# Nanobody design review: a nucleotidyl transferase domain protein

The target is a polymerase nucleotidyl transferase domain-containing protein from the FCB group of bacteria, possibly represented here by a single domain. Its site combines a helical surface rich in aromatic residues with strands and loops that carry many acidic side chains. All structures and binding effects described here are computed, and none is measured.

Target sequence: MILIERHIKSIAALCRKYKVNRLFVFGSVLTDRFNDGSDIDMVVDFKKDEVEDYFDNYFDFKYSLQDLFGREVDLVEEQTIRNPYFRKSVDSTKQLIYG

Starting nanobody: QVQLVESGGGVVQPGRSLRLSCAASGFPISSYDMGWYRQAPGKQRELVASILARFGNTNYADSVKGRFTISRDNSKNTMYLQMNSLKPEDTAVYYCAKISFDYGRGREEYWGQGTQVTVSS

Predicted structure:
Amino acid sequence: MILIERHIKSIAALCRKYKVNRLFVFGSVLTDRFNDGSDIDMVVDFKKDEVEDYFDNYFDFKYSLQDLFGREVDLVEEQTIRNPYFRKSVDSTKQLIYG
Amino acid sequence: QVQLVESGGGVVQPGRSLRLSCAASGFPISSYDMGWYRQAPGKQRELVASILARFGNTNYADSVKGRFTISRDNSKNTMYLQMNSLKPEDTAVYYCAKISFDYGRGREEYWGQGTQVTVSS
């Protein structure tokens, strides 16, 4: 979480630019296992009525986050979570960071 | 050496199905965001389906949602696009793509030669 807190203003600015409704983190970033080699796992929900080119918006947002953090970001779209076991795991551990 | 080879295109009647394959070499397909683009005559190339690295989530353009299914077989390093209920507006060259980010060059798509899909009566 220290890495997220360090960049929270930049994250918020990116979220406004790319029409993010809610952004969550989950996985190792919330634990003592997080290290310099760890990916950042996130879940995103966009204000779809404000986004014209959804795929371009998604990938541009993802890669802006990767540029900000200097590491890979696993950005999962809320509406694409179809596996109920993955859903339960994410929902039980995720933390809201924007929205 | 990165290579992407599309296959499975052809000429079919409306309402029929095709399955496209993308054989990848030089990288593990599960480690990258992958997608299927198509380009109809006189139009820009558009992303119609994506499958994400690591977690494997899939997403679709509205024009194909419910009809097309992207999948991958990591043991064969191969991505697929199952295309059902084909319509004339699906006529295009279809490209499989590796979507990546290079800090010096930005977002990059690597794609193969494409495979033609023609839907006509």

Numbering runs sequentially along each chain, without an antibody scheme. At the start, the binder's CDR2 loop reaches from target Asp39 and Asp74 across to Thr80 and Arg82. CDR3 lies along the target helix bearing Phe59, Tyr63 and Asp67, and CDR1 meets target Lys62. Each round modifies the incumbent, the best design so far, and is judged against it.

## The aromatic contacts of CDR2 and CDR3

Round 1 tries F55E+R107M, and predicted affinity falls sharply. In the incumbent, binder Phe55 rests against target Phe26, Asp41, Asp74, Val76 and Phe86. Binder Arg107 forms salt bridges with target Asp56 and Asp60 and lies across Phe59 and Tyr63. The variant has no reliable pose, but either change could hurt: one brings a negative charge near aspartates, and the other removes a complementary positive charge.

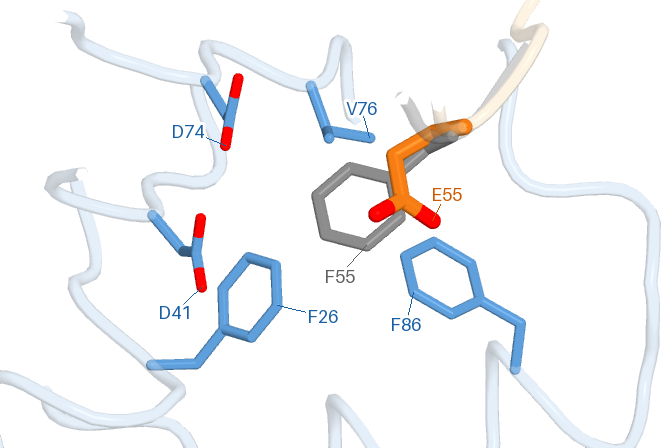
F55E is laid onto the incumbent's pose beside target Phe26, Val76 and Phe86, with the old side chain gray, the new one orange and target residues blue. These views use one predicted model apiece and draw its polar contacts as dashes; a bond that most other predictions lack is treated as absent in the text.

Round 2, I99G, is strongly disfavored by the calculation. Binder Ile99 sits against target Phe59 and Tyr63, and with glycine the complex cannot be placed with confidence. Removing the side chain probably leaves a hydrophobic gap and may loosen CDR3.

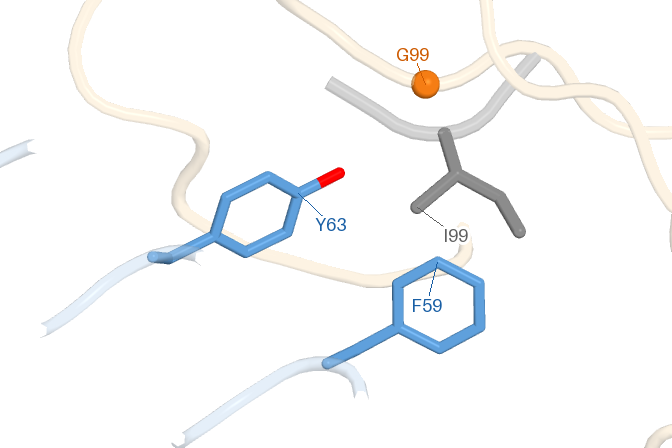
I99G is overlaid on the incumbent's pose with target Phe59 and Tyr63.

In round 3, L52G+F101Y is inferior by the score. Binder Leu52 touches target Tyr58, and binder Phe101 touches target Tyr63, but the variant's contacts are uncertain. Losing leucine's nonpolar bulk is chemically more drastic than adding a hydroxyl, though this round cannot separate the two.

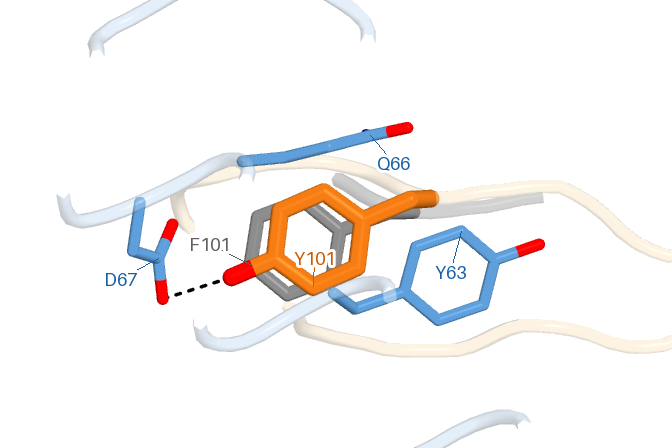
F101Y appears with target Tyr63, Gln66 and Asp67.

## Around target Glu77 and Thr80

Round 4 makes N57T+N59D, which is predicted to impair binding. Binder Asn57 hydrogen bonds to target Thr80, including its backbone, whereas threonine only leans on it. Binder Asp59 keeps the packing on target Phe55 and Thr80 and gains a hydrogen bond to Gln79, but replaces asparagine's bond to target Glu77 with a close approach of like charges. Both repulsion and lost bonds may contribute.

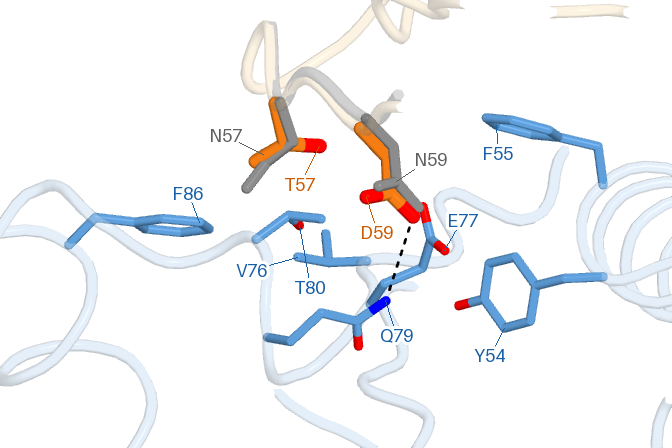
N57T+N59D is shown near target Phe55, Glu77, Gln79 and Thr80.

With S50R in round 5, predicted affinity rises. Binder Ser50 only grazes target Phe55, while arginine reaches far enough to pack against target Phe59 and form a salt bridge with Glu77. A long side chain with a positive tip appears to suit this meeting of aromatic and acidic surfaces. S50R is carried forward.

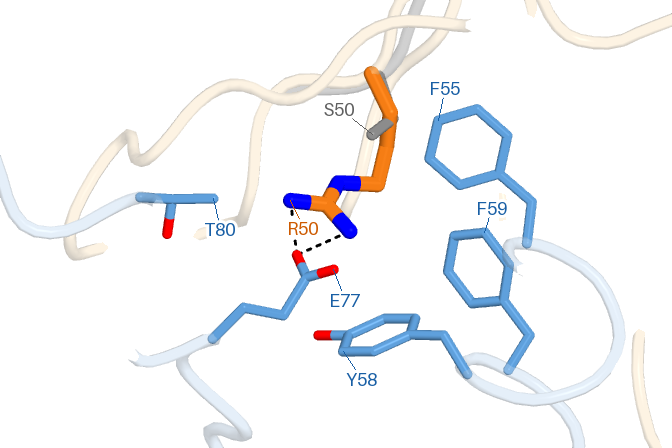
S50R is drawn among target Phe55, Tyr58, Phe59 and Glu77.

Round 6, R50N+S100R, is far inferior by the score. Asparagine cannot reproduce the salt bridge from binder Arg50 to target Glu77, and a bulky arginine replaces binder Ser100, which scarcely reaches target Tyr63. No dependable pose emerges to show which matters more.

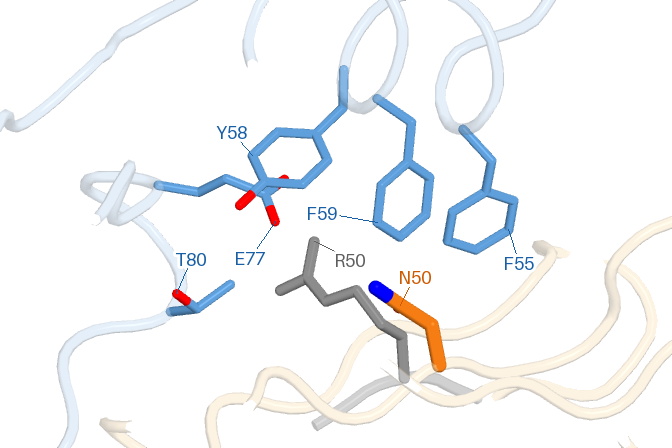
R50N is shown with target Tyr58, Phe59 and Glu77.

## CDR3 along the target helix

In round 7, the calculation favors F101Y+D102R. Binder Tyr101 keeps phenylalanine's packing against target Tyr63 and Asp67 and adds a hydrogen bond to Asp67. Binder position 102 has no persistent contact before or after. The new bond is a plausible cause, although the charge reversal could also help near an acidic surface. Both changes join the incumbent.

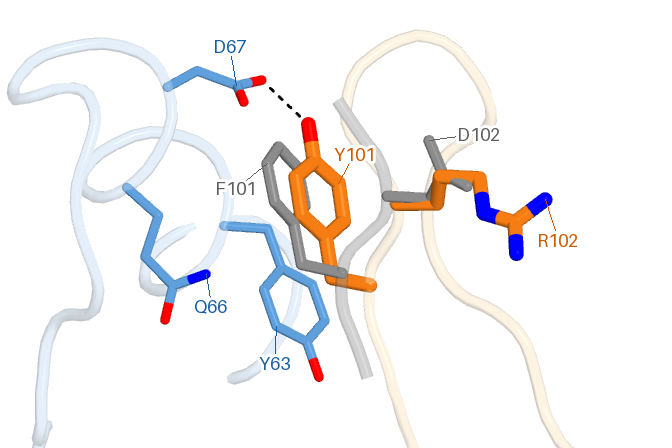
F101Y+D102R appears alongside target Tyr63, Gln66 and Asp67.

Round 8 introduces I99L+E108G, and predicted affinity falls steeply. Binder Leu99 still touches target Phe59 and gains a backbone hydrogen bond to Tyr63, while binder position 108 has no steady contact in either form. Some packing is gained elsewhere, but binder Asp33 leaves target Phe59, binder Leu52 trades target Tyr58 for Val76, and binder Arg107 loses its salt bridge to target Asp56. The pair may alter how the loops sit.

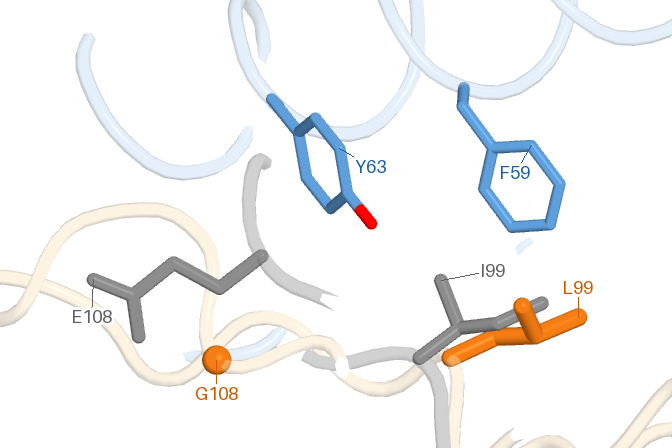
I99L+E108G is drawn with target Phe59 and Tyr63.

## Across the target's strand and helix

Round 9, L52M+Y103N, is predicted to improve binding. Where binder Leu52 meets target Tyr58, methionine lies along the target strand at Asp74, Leu75 and Val76. Binder Asn103 retains little of tyrosine's contact with target Asp67. Binder Arg50 gains a hydrogen bond to target Tyr58, binder Asn59 packs against target Glu77, and binder Arg54 exchanges a salt bridge to target Asp41 for one to Glu72. Methionine's flexible reach may explain the gain, but it is not tested alone. Both changes are kept.

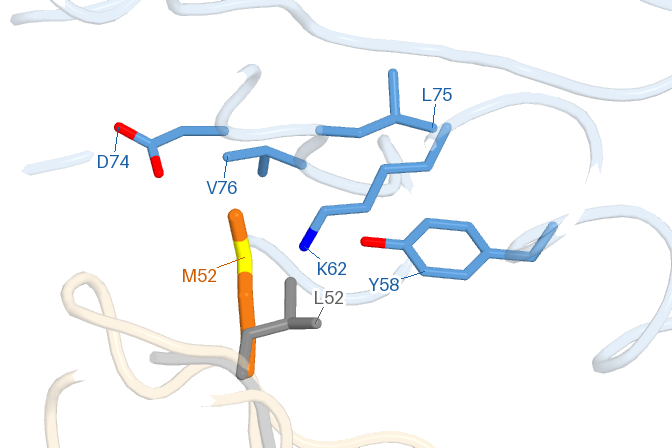
L52M is shown amid target Tyr58, Asp74, Leu75 and Val76.

N59H+Y101K, in round 10, leaves predicted affinity essentially unchanged. Binder His59 preserves asparagine's contacts, including the hydrogen bond to target Glu77, and also touches target Tyr54. Binder Lys101 stays against target Tyr63, reaches Gln66 and replaces the hydrogen bond to Asp67 with a salt bridge. These may be equivalent solutions or offsetting effects. The incumbent stays.

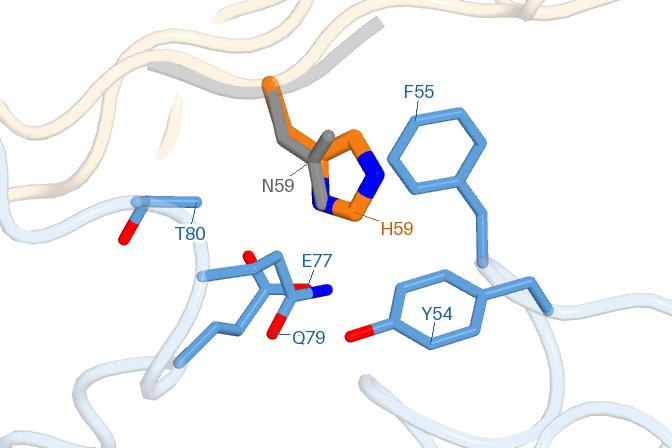
N59H appears with target Tyr54, Phe55, Glu77 and Thr80.

Round 11 makes the reversion R50S, which the calculation heavily disfavors. Serine touches target Phe59 but loses the salt bridge to Glu77 and the hydrogen bond to Tyr58. Binder Met52 also leaves the strand for target Tyr58, suggesting that arginine helps position its neighbors as well as making its own contacts.

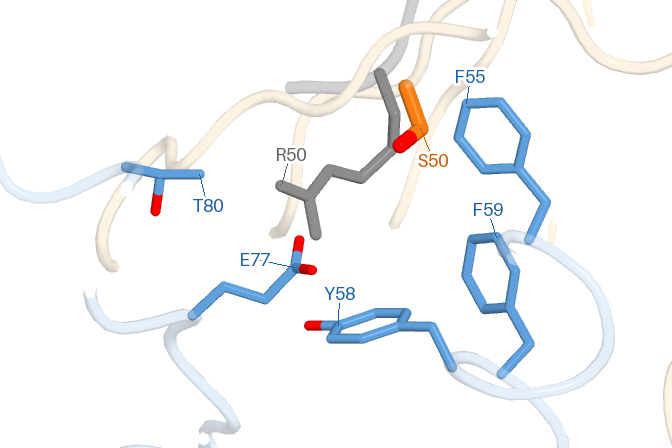
R50S is drawn beside target Tyr58, Phe59 and Glu77.

## The acidic patch and target Phe59

In round 12, D33Y+F55Y is predicted to impair binding severely. Binder Asp33 pairs with target Lys62 and touches Phe59, while binder Phe55 occupies the patch around target Phe26, Val76 and Phe86. The variant's placement is unresolved. Tyrosine at binder position 33 cannot keep the salt bridge, and an added hydroxyl at 55 may be hard to accommodate.

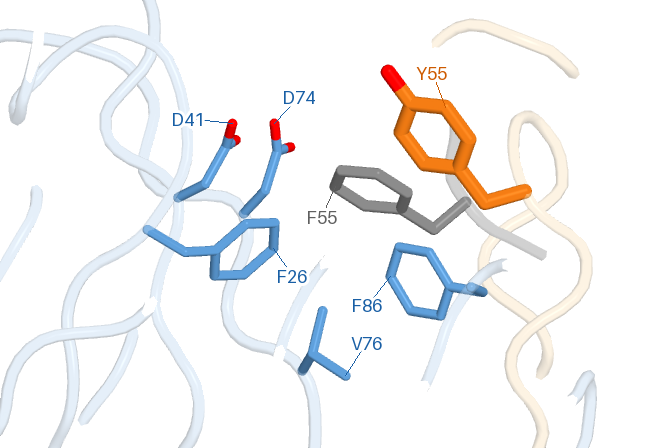
F55Y is superimposed on the incumbent's pose with target Phe26, Asp41, Asp74, Val76 and Phe86.

Round 13 combines R54G+I99E and is much inferior by the score. The incumbent has salt bridges from binder Arg54 to target Asp39, Glu72 and Asp74, with binder Ile99 against target Phe59. The variant yields no trustworthy pose. Removing the cation from an acidic cluster and putting a carboxylate against an aromatic ring could each be costly.

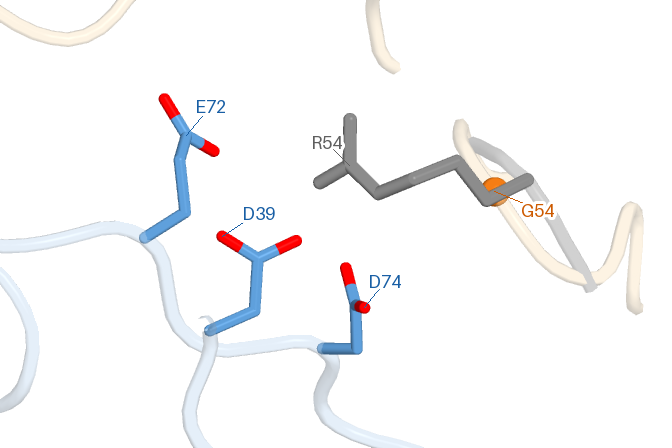
R54G is shown with target Asp39, Glu72 and Asp74.

## The target's Arg82 loop and aromatic helix

Predicted affinity falls with R50H+N57G in round 14. Binder His50 packs among target Phe55, Tyr58 and Phe59 but lacks arginine's polar bonds, and binder Gly57 gives up the hydrogen bonds to target Thr80. Binder Thr58 also loses its bonds to target Arg82, and binder Arg54 its bridge to target Glu72. Aromatic packing apparently does not make up for these losses.

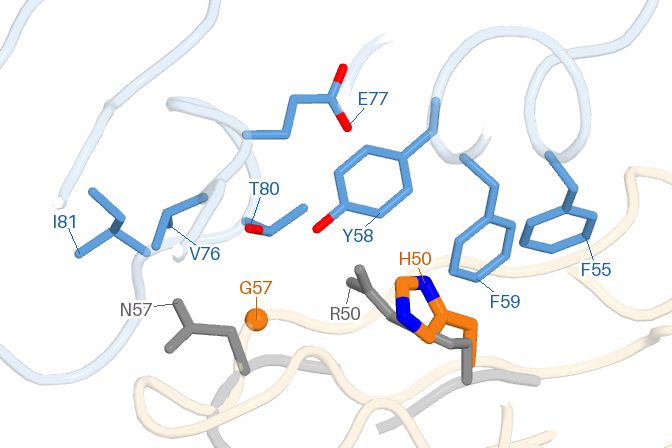
R50H+N57G appears among target Phe55, Tyr58, Phe59, Glu77 and Thr80.

Round 15 tests I99L alone, and the calculation disfavors it. Both isomers contact target Phe59, so the direct contact does not explain the result. Binder Arg54 shifts from target Glu72 toward Asp41, and binder Asp33 comes off target Phe59, as in round 8. Isoleucine's branching may support the surrounding fit. The larger drop in round 8 hints that E108G adds a cost, although the incumbents differ.

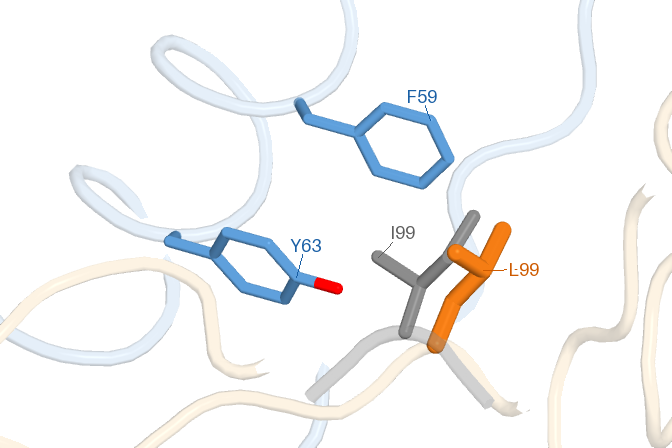
I99L is drawn next to target Phe59 and Tyr63.

Round 16, T58S, is inferior by the score. Binder Thr58 hydrogen bonds to target Arg82 through backbone and side chain, whereas serine merely brushes target Thr80 and Arg82. Despite some new contacts nearby, binder Arg50 loses its bond to target Tyr58, and binder Arg54 its bridge to target Glu72. Since serine retains a hydroxyl, threonine's methyl group may help hold the bonding geometry.

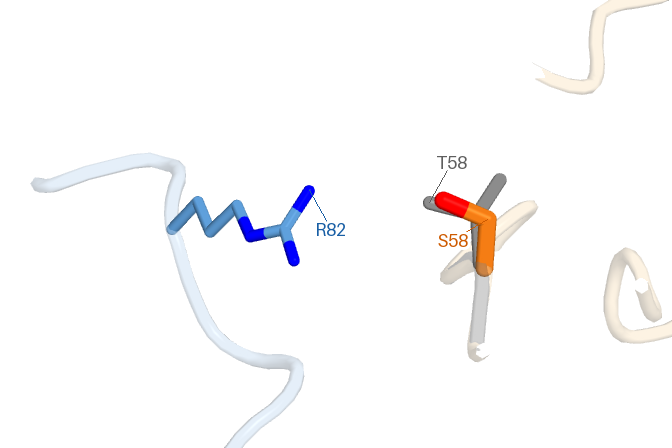
T58S is shown with target Arg82.

## The whole interface

The best design is the incumbent from round 9, carrying S50R+L52M+F101Y+D102R+Y103N. It is far superior to the start by the score, and its interface is predicted with confidence.

Final nanobody: QVQLVESGGGVVQPGRSLRLSCAASGFPISSYDMGWYRQAPGKQRELVARIMARFGNTNYADSVKGRFTISRDNSKNTMYLQMNSLKPEDTAVYYCAKISYRNGRGREEYWGQGTQVTVSS

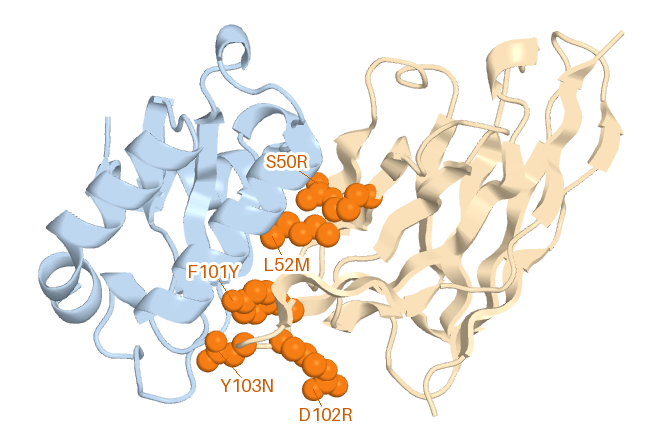
The final complex shows the target in pale blue, the binder in pale orange and the side chains that differ from the start as orange spheres.

The predictions favor a binder that covers the target's aromatic residues while complementing the acids around them. The clearest evidence, from single changes, supports binder Arg50 reaching target Glu77 and Tyr58, binder Ile99 against target Phe59, and binder Thr58 bonded to target Arg82.

Evidence from paired changes is less direct. It favors flexible, nonpolar Met52 and aromatic Phe55 on the binder, both near target Val76. It also supports the charge pairs from binder Asp33 to target Lys62, binder Arg54 to the acidic patch, and binder Arg107 to target Asp56. Binder positions 57, 59 and 101 suit hydrogen bond donors facing target Thr80, Glu77 and Asp67, respectively, with His59 and Lys101 tolerated together.

The predictions argue against glycine at contact positions, new acidic side chains at binder positions 55, 59 or 99, and shorter replacements for binder Arg50. Even the conservative changes I99L and T58S lower predicted affinity, so side-chain shape appears to matter here as well as chemical class.